The target is the regulatory protein RecX from Pseudomonadota: MEASSADLQAQVRDRAWMLLARREHSVEELRQKLVQRGFESQAVDSVLADLKERGDISDVRFAETMISHRAKSGYGPAYIRQELRKKGITSDLVASALDSADICWREIATLKYTARFAGESILDYKEWTRRASYLKRRGFDSQIIVEILGEWETRG

The starting binder: MSSFFDEELLDPNDPELQDLLQRYKNIVGSDDSSDEELKYDALILLFALKNGIPIDLSSPQAYVALRRKVWEKAREQKRKRR

Folding the sequences together gives this model.
Amino acid sequence: MEASSADLQAQVRDRAWMLLARREHSVEELRQKLVQRGFESQAVDSVLADLKERGDISDVRFAETMISHRAKSGYGPAYIRQELRKKGITSDLVASALDSADICWREIATLKYTARFAGESILDYKEWTRRASYLKRRGFDSQIIVEILGEWETRG
Amino acid sequence: MSSFFDEELLDPNDPELQDLLQRYKNIVGSDDSSDEELKYDALILLFALKNGIPIDLSSPQAYVALRRKVWEKAREQKRKRR
């Protein structure tokens, strides 16, 4: 009985390390993958508690890594916040991780905008709206979008 | 890619980095990783080389420990610059 339980936990742990070796995971994301693989949830939770205590998995490290990766890819804080929440990161941790990242989101948005639109002029309101929607979908707020595009009426 | 790492320092022809990347791929099995995931792992390995962090690629567990140590060191270096 105990030998069989120890064998199960060893199998869970081996699978967890394989997944973690490919990339960082949140605790909740890794739990879901292991349960979906067919491992018993109590064994999964026991292994995850141990991995968390040892620092092999960390929601703080996951959040900081994901923020850095998404910002580099031209995503804004609203997109990243939603993605972290979907991965089970608490609201408090999301907020603190975004603050500690010390990222200038206007600069990120400007670089992504310039790369996407190559400095081409905005000729009508339909194009302005299309570009604003693009930046909104990337997770940038209205203040940053207006700073980059200008208000349509004031641009003339 | 992470703000802790400078992608411009990647030399795709560096034979030591290429050997390490191949050993990493052996750990995760088939070559299923995306180019972006492999670039991130290349940056992890490059950081370890440049900072004298011992690289143990004998198992998935060993690599997970390496990545944690790299993250801790990179985070410490960024904090000290402030």

Every structure and binding outcome here comes from computation, and none from experiment.

## Variant 1

The M1→P + V64→E variant is predicted to bind the target far worse, and the model cannot place it reliably. Binder M1 has no lasting contact, but V64, on helix 3, nestles against target W17, L20, A21 and D56. Burying a carboxylate in that largely nonpolar patch, beside an aspartate, is the likelier problem.

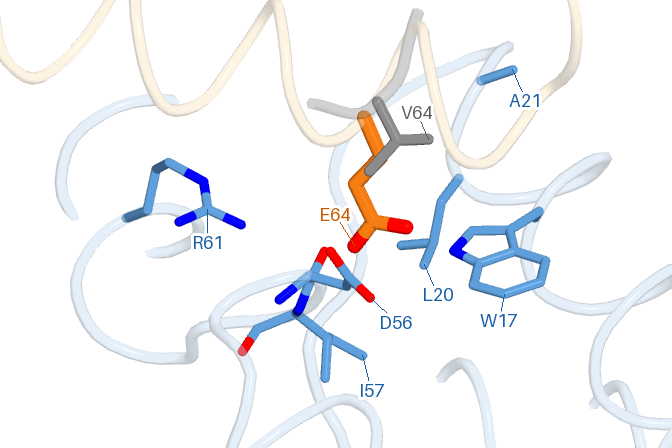
V64→E overlaid on the parent's pose near target W17, L20, A21 and D56, with the old side chain gray, the new one orange and target residues blue. Only one of the repeated predictions is pictured each time, with dashes for its possible hydrogen bonds; the text goes by what most predictions agree on, which may be fewer bonds.

## Variant 2

If R67→A + R82→H is made, the binder is expected to bind far worse, with no dependable docking. Binder R82 only brushes the target. R67, on helix 3, hydrogen-bonds to the backbone of target L20, A21 and R23 and forms a salt bridge with E24. Alanine can do none of this, which probably explains the loss.

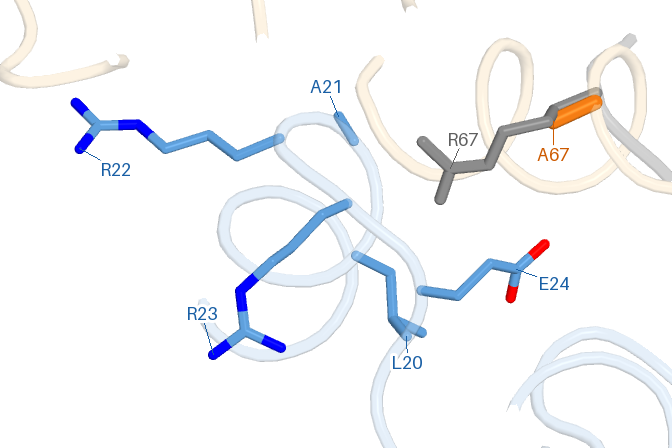
R67→A overlaid on the parent's pose, beside target L20 through E24.

## Variant 3

All told, the E7→D + V28→F variant binds much more weakly in the model. Binder position 7 grazes target K72 either way. On helix 1, V28 rests against target A21 and R22, whereas phenylalanine keeps only A21, suggesting that the ring fits poorly.

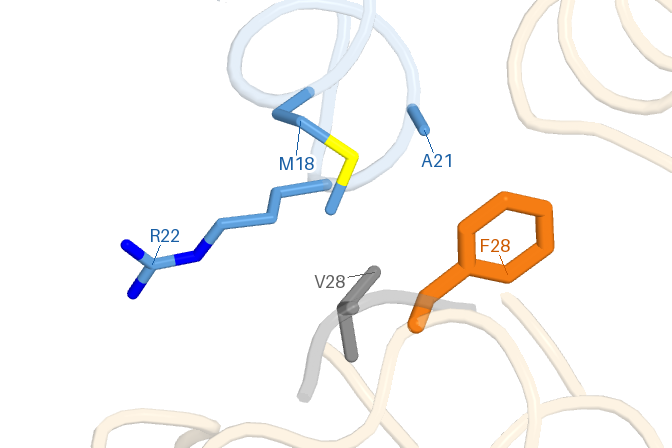
V28→F with target M18, A21 and R22.

## Variant 4

Q61→E + V64→I is predicted to be favorable, and this variant becomes the parent. Binder E61 stays against target W17 and adds a salt bridge to R54. I64 keeps valine's neighbors and may fill the space more fully. Either swap could be responsible, and the gain comes despite binder R67 losing its hydrogen bond to target A21.

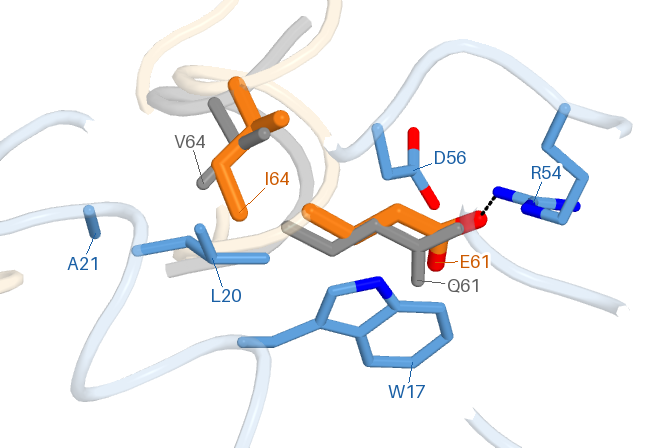
Q61→E + V64→I with target W17, L20, A21, R54 and D56.

## Variant 5

With F4→R + Y63→F, predicted binding drops sharply. Binder position 4 loses a faint touch on target E64, while F63, on helix 3, meets target A21 just as tyrosine does. Binder V28 loses a backbone hydrogen bond to target R22, but R67 regains its bond to A21. These small shifts do not explain so large a drop.

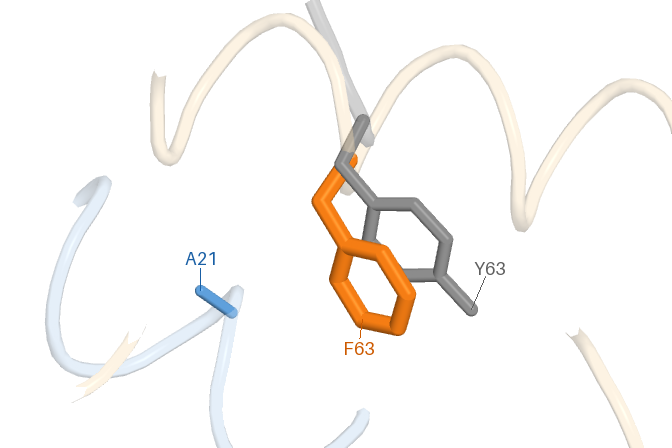
Y63→F beside target A21.

## Variant 6

The S3→P + R67→Y variant is predicted to bind far worse and finds no convincing pose. Proline removes the hydroxyl with which binder S3 bonds to target S68. Tyrosine lacks R67's charge for target E24 and is unlikely to reproduce its bond to the L20 backbone. Both losses may matter.

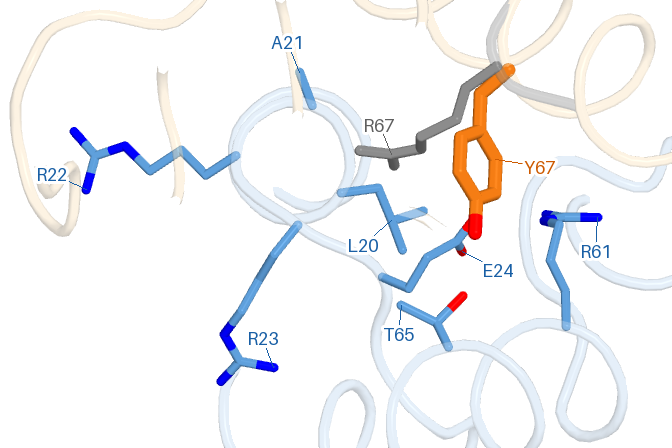
R67→Y overlaid on the parent's pose, near target L20 through E24, R61 and T65.

## Variant 7

Make S2→E + R68→Q, and the binder is expected to bind worse. Binder S2 has only a glancing contact to lose. R68, on helix 3, hydrogen-bonds to the backbone of target R54 and lies along G55 and R61. Glutamine retains just G55, perhaps because it is too short.

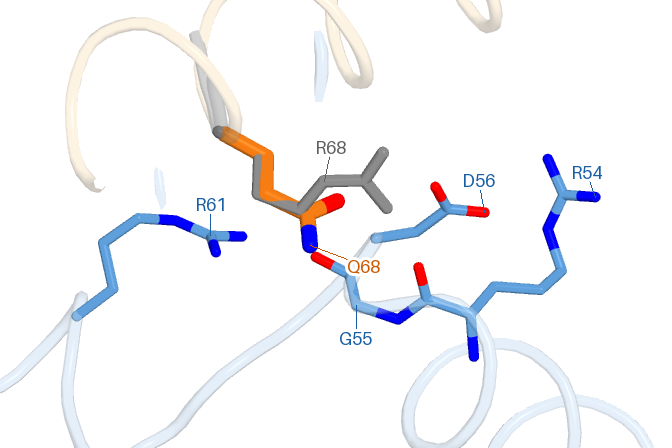
R68→Q with target R54, G55, D56 and R61.

## Variant 8

Overall, R68→I + R75→L weakens modelled binding. Binder I68 touches target R61 but cannot make the hydrogen bond to R54. Farther along helix 3, L75 gives up arginine's salt bridge with target E64, and the bridge from binder R67 to target E24 also disappears. Nonpolar side chains seem poorly suited to these polar partners.

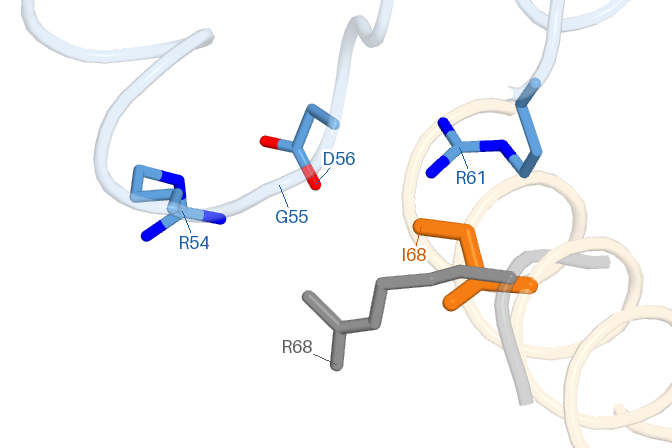
R68→I with target R54, G55, D56 and R61.

## Variant 9

Y40→F + Y63→Q is strongly unfavorable in the prediction. On helix 2, binder F40 keeps target T65 and adds H69, while Q63 still touches A21. Nearby, however, binder V28 loses its contact with target A21 and P60 slips off M18. The tyrosine at 63 may help seat these neighbors, although its effect is not isolated.

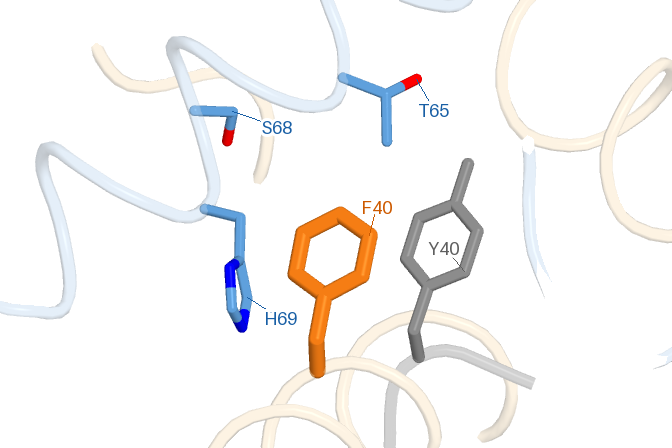
Y40→F with target T65, S68 and H69.

## Variant 10

For V28→Y + R67→K, computed binding falls steeply. Binder Y28 reaches target M18 but leaves R22, much as phenylalanine does. K67 keeps the backbone bond to target L20 yet loses R23 and the E24 salt bridge. Positive charge alone appears insufficient to replace arginine's broad guanidinium group.

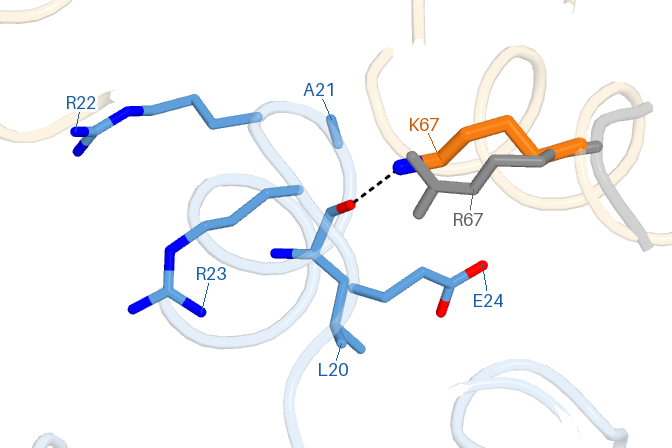
R67→K with target L20 through E24.

## Variant 11

The P60→A + E61→L variant is predicted to bind far worse, and its placement is uncertain. Binder P60, on helix 3, sits against target W17 and M18, and alanine offers them less surface. Leucine cannot keep E61's salt bridge to target R54. Either change could loosen this end of the helix.

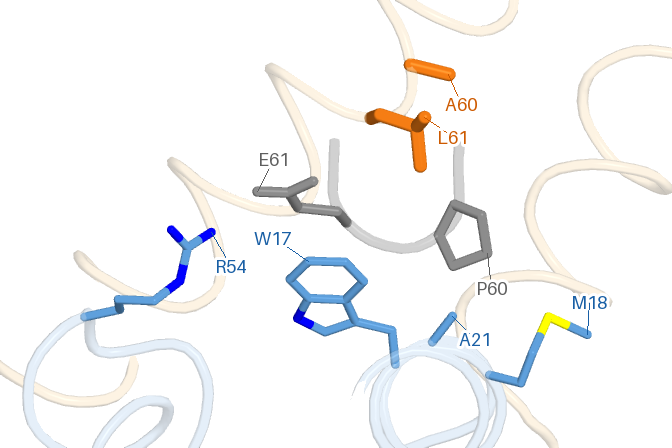
P60→A + E61→L overlaid on the parent's pose, near target W17, M18, A21 and R54.

## Variant 12

If R67→M + R75→I is made, the binder should bind far worse according to the model, which settles on no reliable arrangement. Methionine has much of arginine's length, but neither new side chain is charged. The salt bridges to target E24 and E64 both become impossible, a plausible cause.

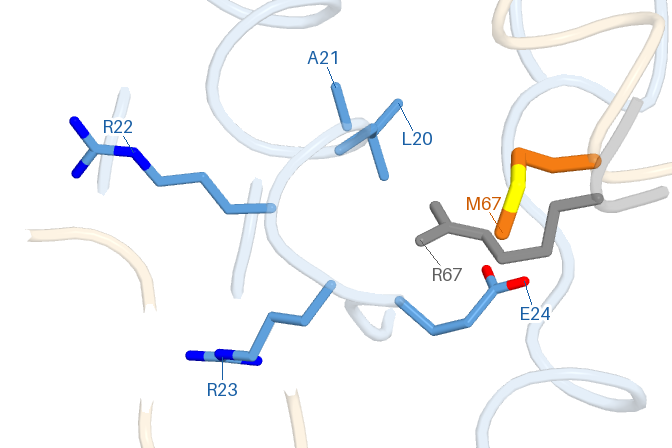
R67→M overlaid on the parent's pose, beside target L20 through E24.

## Variant 13

Taken together, E61→R + Y63→L makes predicted binding much weaker. Binder R61 still lies against target W17, but now puts positive charge beside R54, probably trading attraction for repulsion. L63 keeps target A21, yet binder Y24 loses its hydrogen bond there and R67 loses its bridge to target E24.

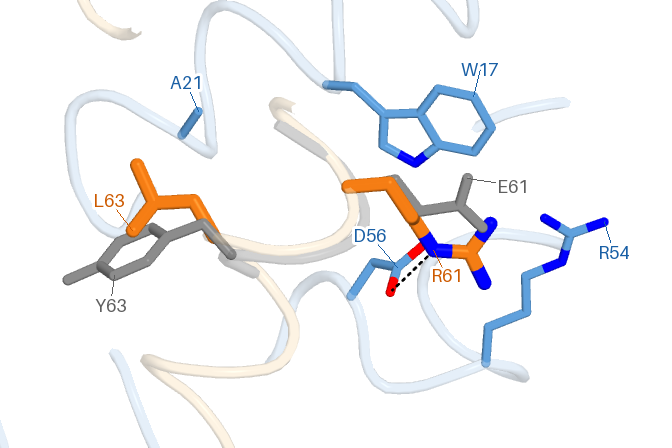
E61→R + Y63→L with target W17, A21, R54 and D56.

## Variant 14

Y40→F + E61→D comes out unfavorable in the model. Binder F40 preserves the contact with target T65. D61 stays by target W17 but makes no salt bridge to R54. Aspartate has the same charge as glutamate and one less methylene, so reach may be what is missing.

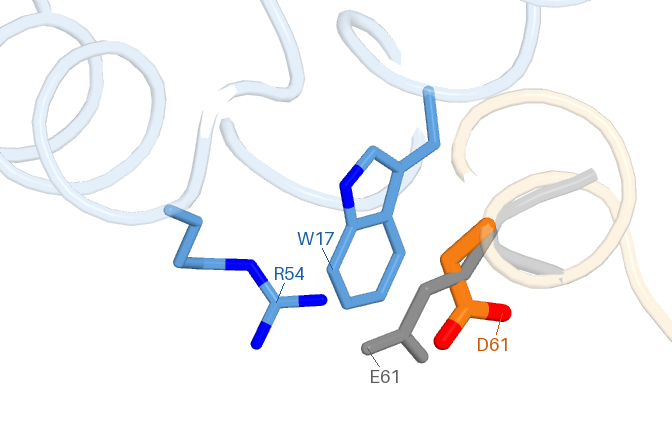
E61→D with target W17 and R54.

## Variant 15

With I27→W + Y63→I, predicted binding goes down. Binder I27, on helix 1, only skims target M18 and A21, whereas tryptophan presses against M18. I63 keeps A21, but the binder shifts, and its Y24 and V28 lose their hold on that residue. The added bulk may be displacing helix 1, though the swap at 63 could also contribute.

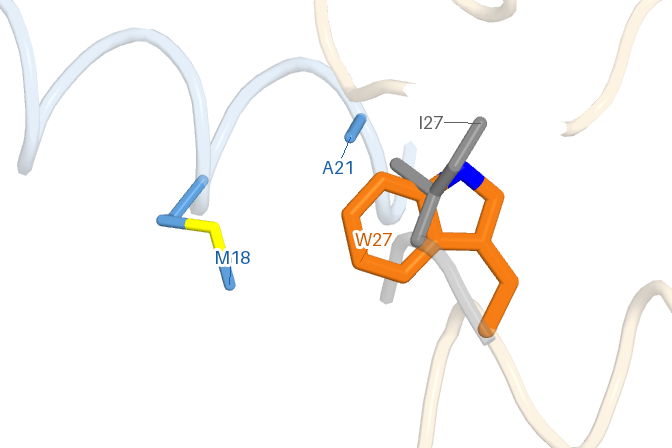
I27→W with target M18 and A21.

## Variant 16

The S33→L + D41→N variant is predicted to bind better and becomes the parent. Both swaps converge on target R22. Binder L33, in a loop, lies against it where serine had no stable contact, and N41, on helix 2, hydrogen-bonds to its backbone. An amide can donate such a bond, which a charged aspartate cannot.

Binder S30 and E37 also engage target R22, adding a hydrogen bond and a salt bridge, while V28's backbone bond to it is lost. The gain probably reflects this whole network, and neither swap can take sole credit.

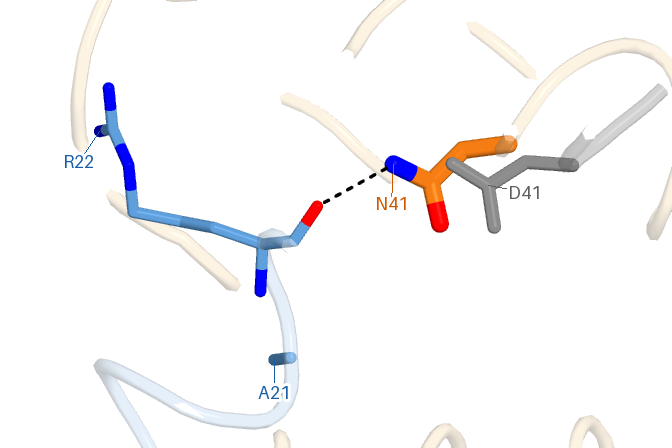
D41→N with target A21 and R22.

## Variant 17

If F5→G + N41→L is made, the binder is expected to bind worse. Binder F5 has only a marginal contact with target K72 to lose. L41 cannot make asparagine's hydrogen bond, and binder S30 and L33 also let go of target R22, as does D32's salt bridge. This suggests that N41 helps organize the cluster.

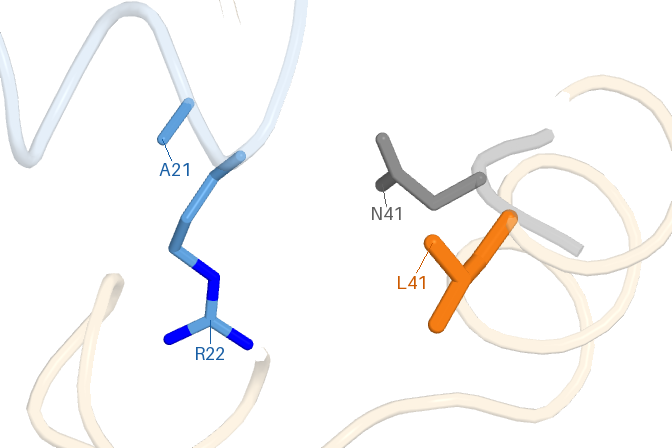
N41→L with target A21 and R22.

## Variant 18

All told, the V28→I + I64→K variant binds far more weakly in the prediction. Binder I28 keeps valine's contacts, but K64 loses target A21 and D56. Binder P60 also leaves target W17, and E61 loses its bridge to R54. With the glutamate tried earlier, this suggests that position 64 tolerates neither charge.

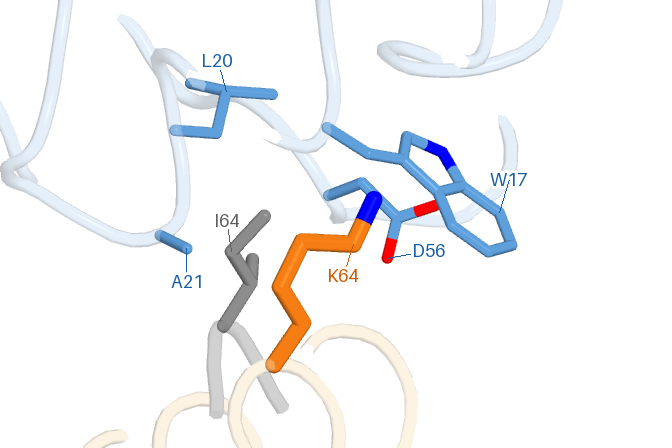
I64→K with target W17, L20, A21 and D56.

## Variant 19

R67→E + R75→Y is predicted to be highly unfavorable, and the binder docks differently. Binder E67 now pairs with target K112, while Y75 hydrogen-bonds to R116 and meets F117, A118 and E120. At the original site, glutamate would face target E24 and the bridge to E64 would be gone, which may explain the move.

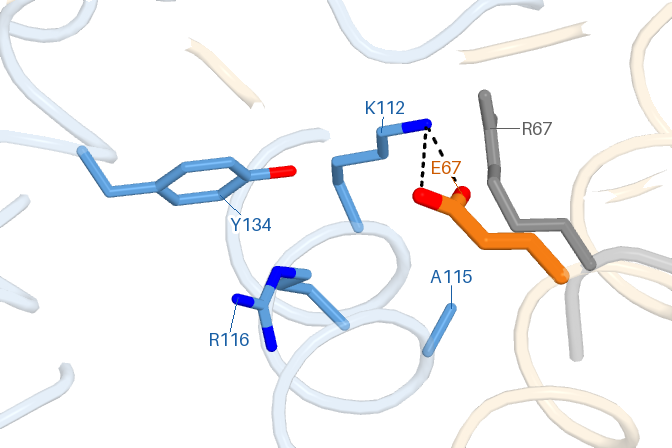
R67→E with the parent overlaid on the new pose, near target K112, A115, R116 and Y134.

## What the target wants

The best design overall is variant 16, which carries S33→L + D41→N + Q61→E + V64→I. It is predicted to bind far better than the starting binder, with a confidently modelled interface.

Its sequence: MSSFFDEELLDPNDPELQDLLQRYKNIVGSDDLSDEELKYNALILLFALKNGIPIDLSSPEAYIALRRKVWEKAREQKRKRR

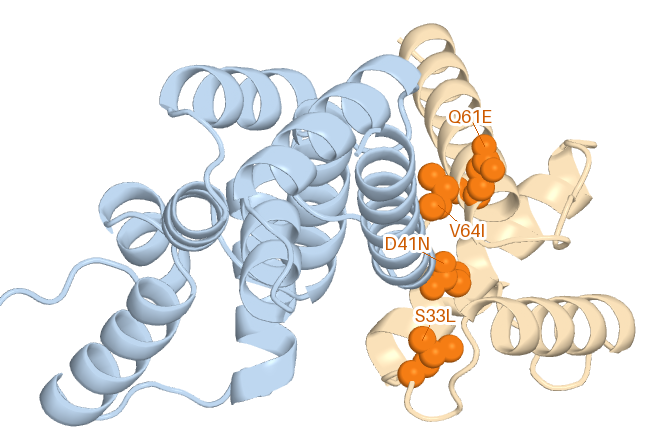
The final complex, with the target pale blue, the binder pale orange and side chains that differ from the start as orange spheres.

The predictions favor an interface carried by binder helix 3, though every inference comes from paired swaps. Against target W17, M18, L20 and A21, they favor proline at 60 and a compact hydrophobic residue at 64. Glutamate at 61 has the charge and reach for target R54. Arginine suits 67 for target E24 and the nearby backbone, 68 for the R54 backbone, and 75 for E64. Tyrosine at 63 is worth keeping, since every variant replacing it scores worse, although its contacts do not show why.

Around target R22, the model favors valine at binder 28, leucine at 33 and a hydrogen-bond donor at 41, supported by S30, D32 and E37. It disfavors aromatic bulk at 27 or 28, charge at 64, positive charge at 61, and every substitute tried for R67, including lysine.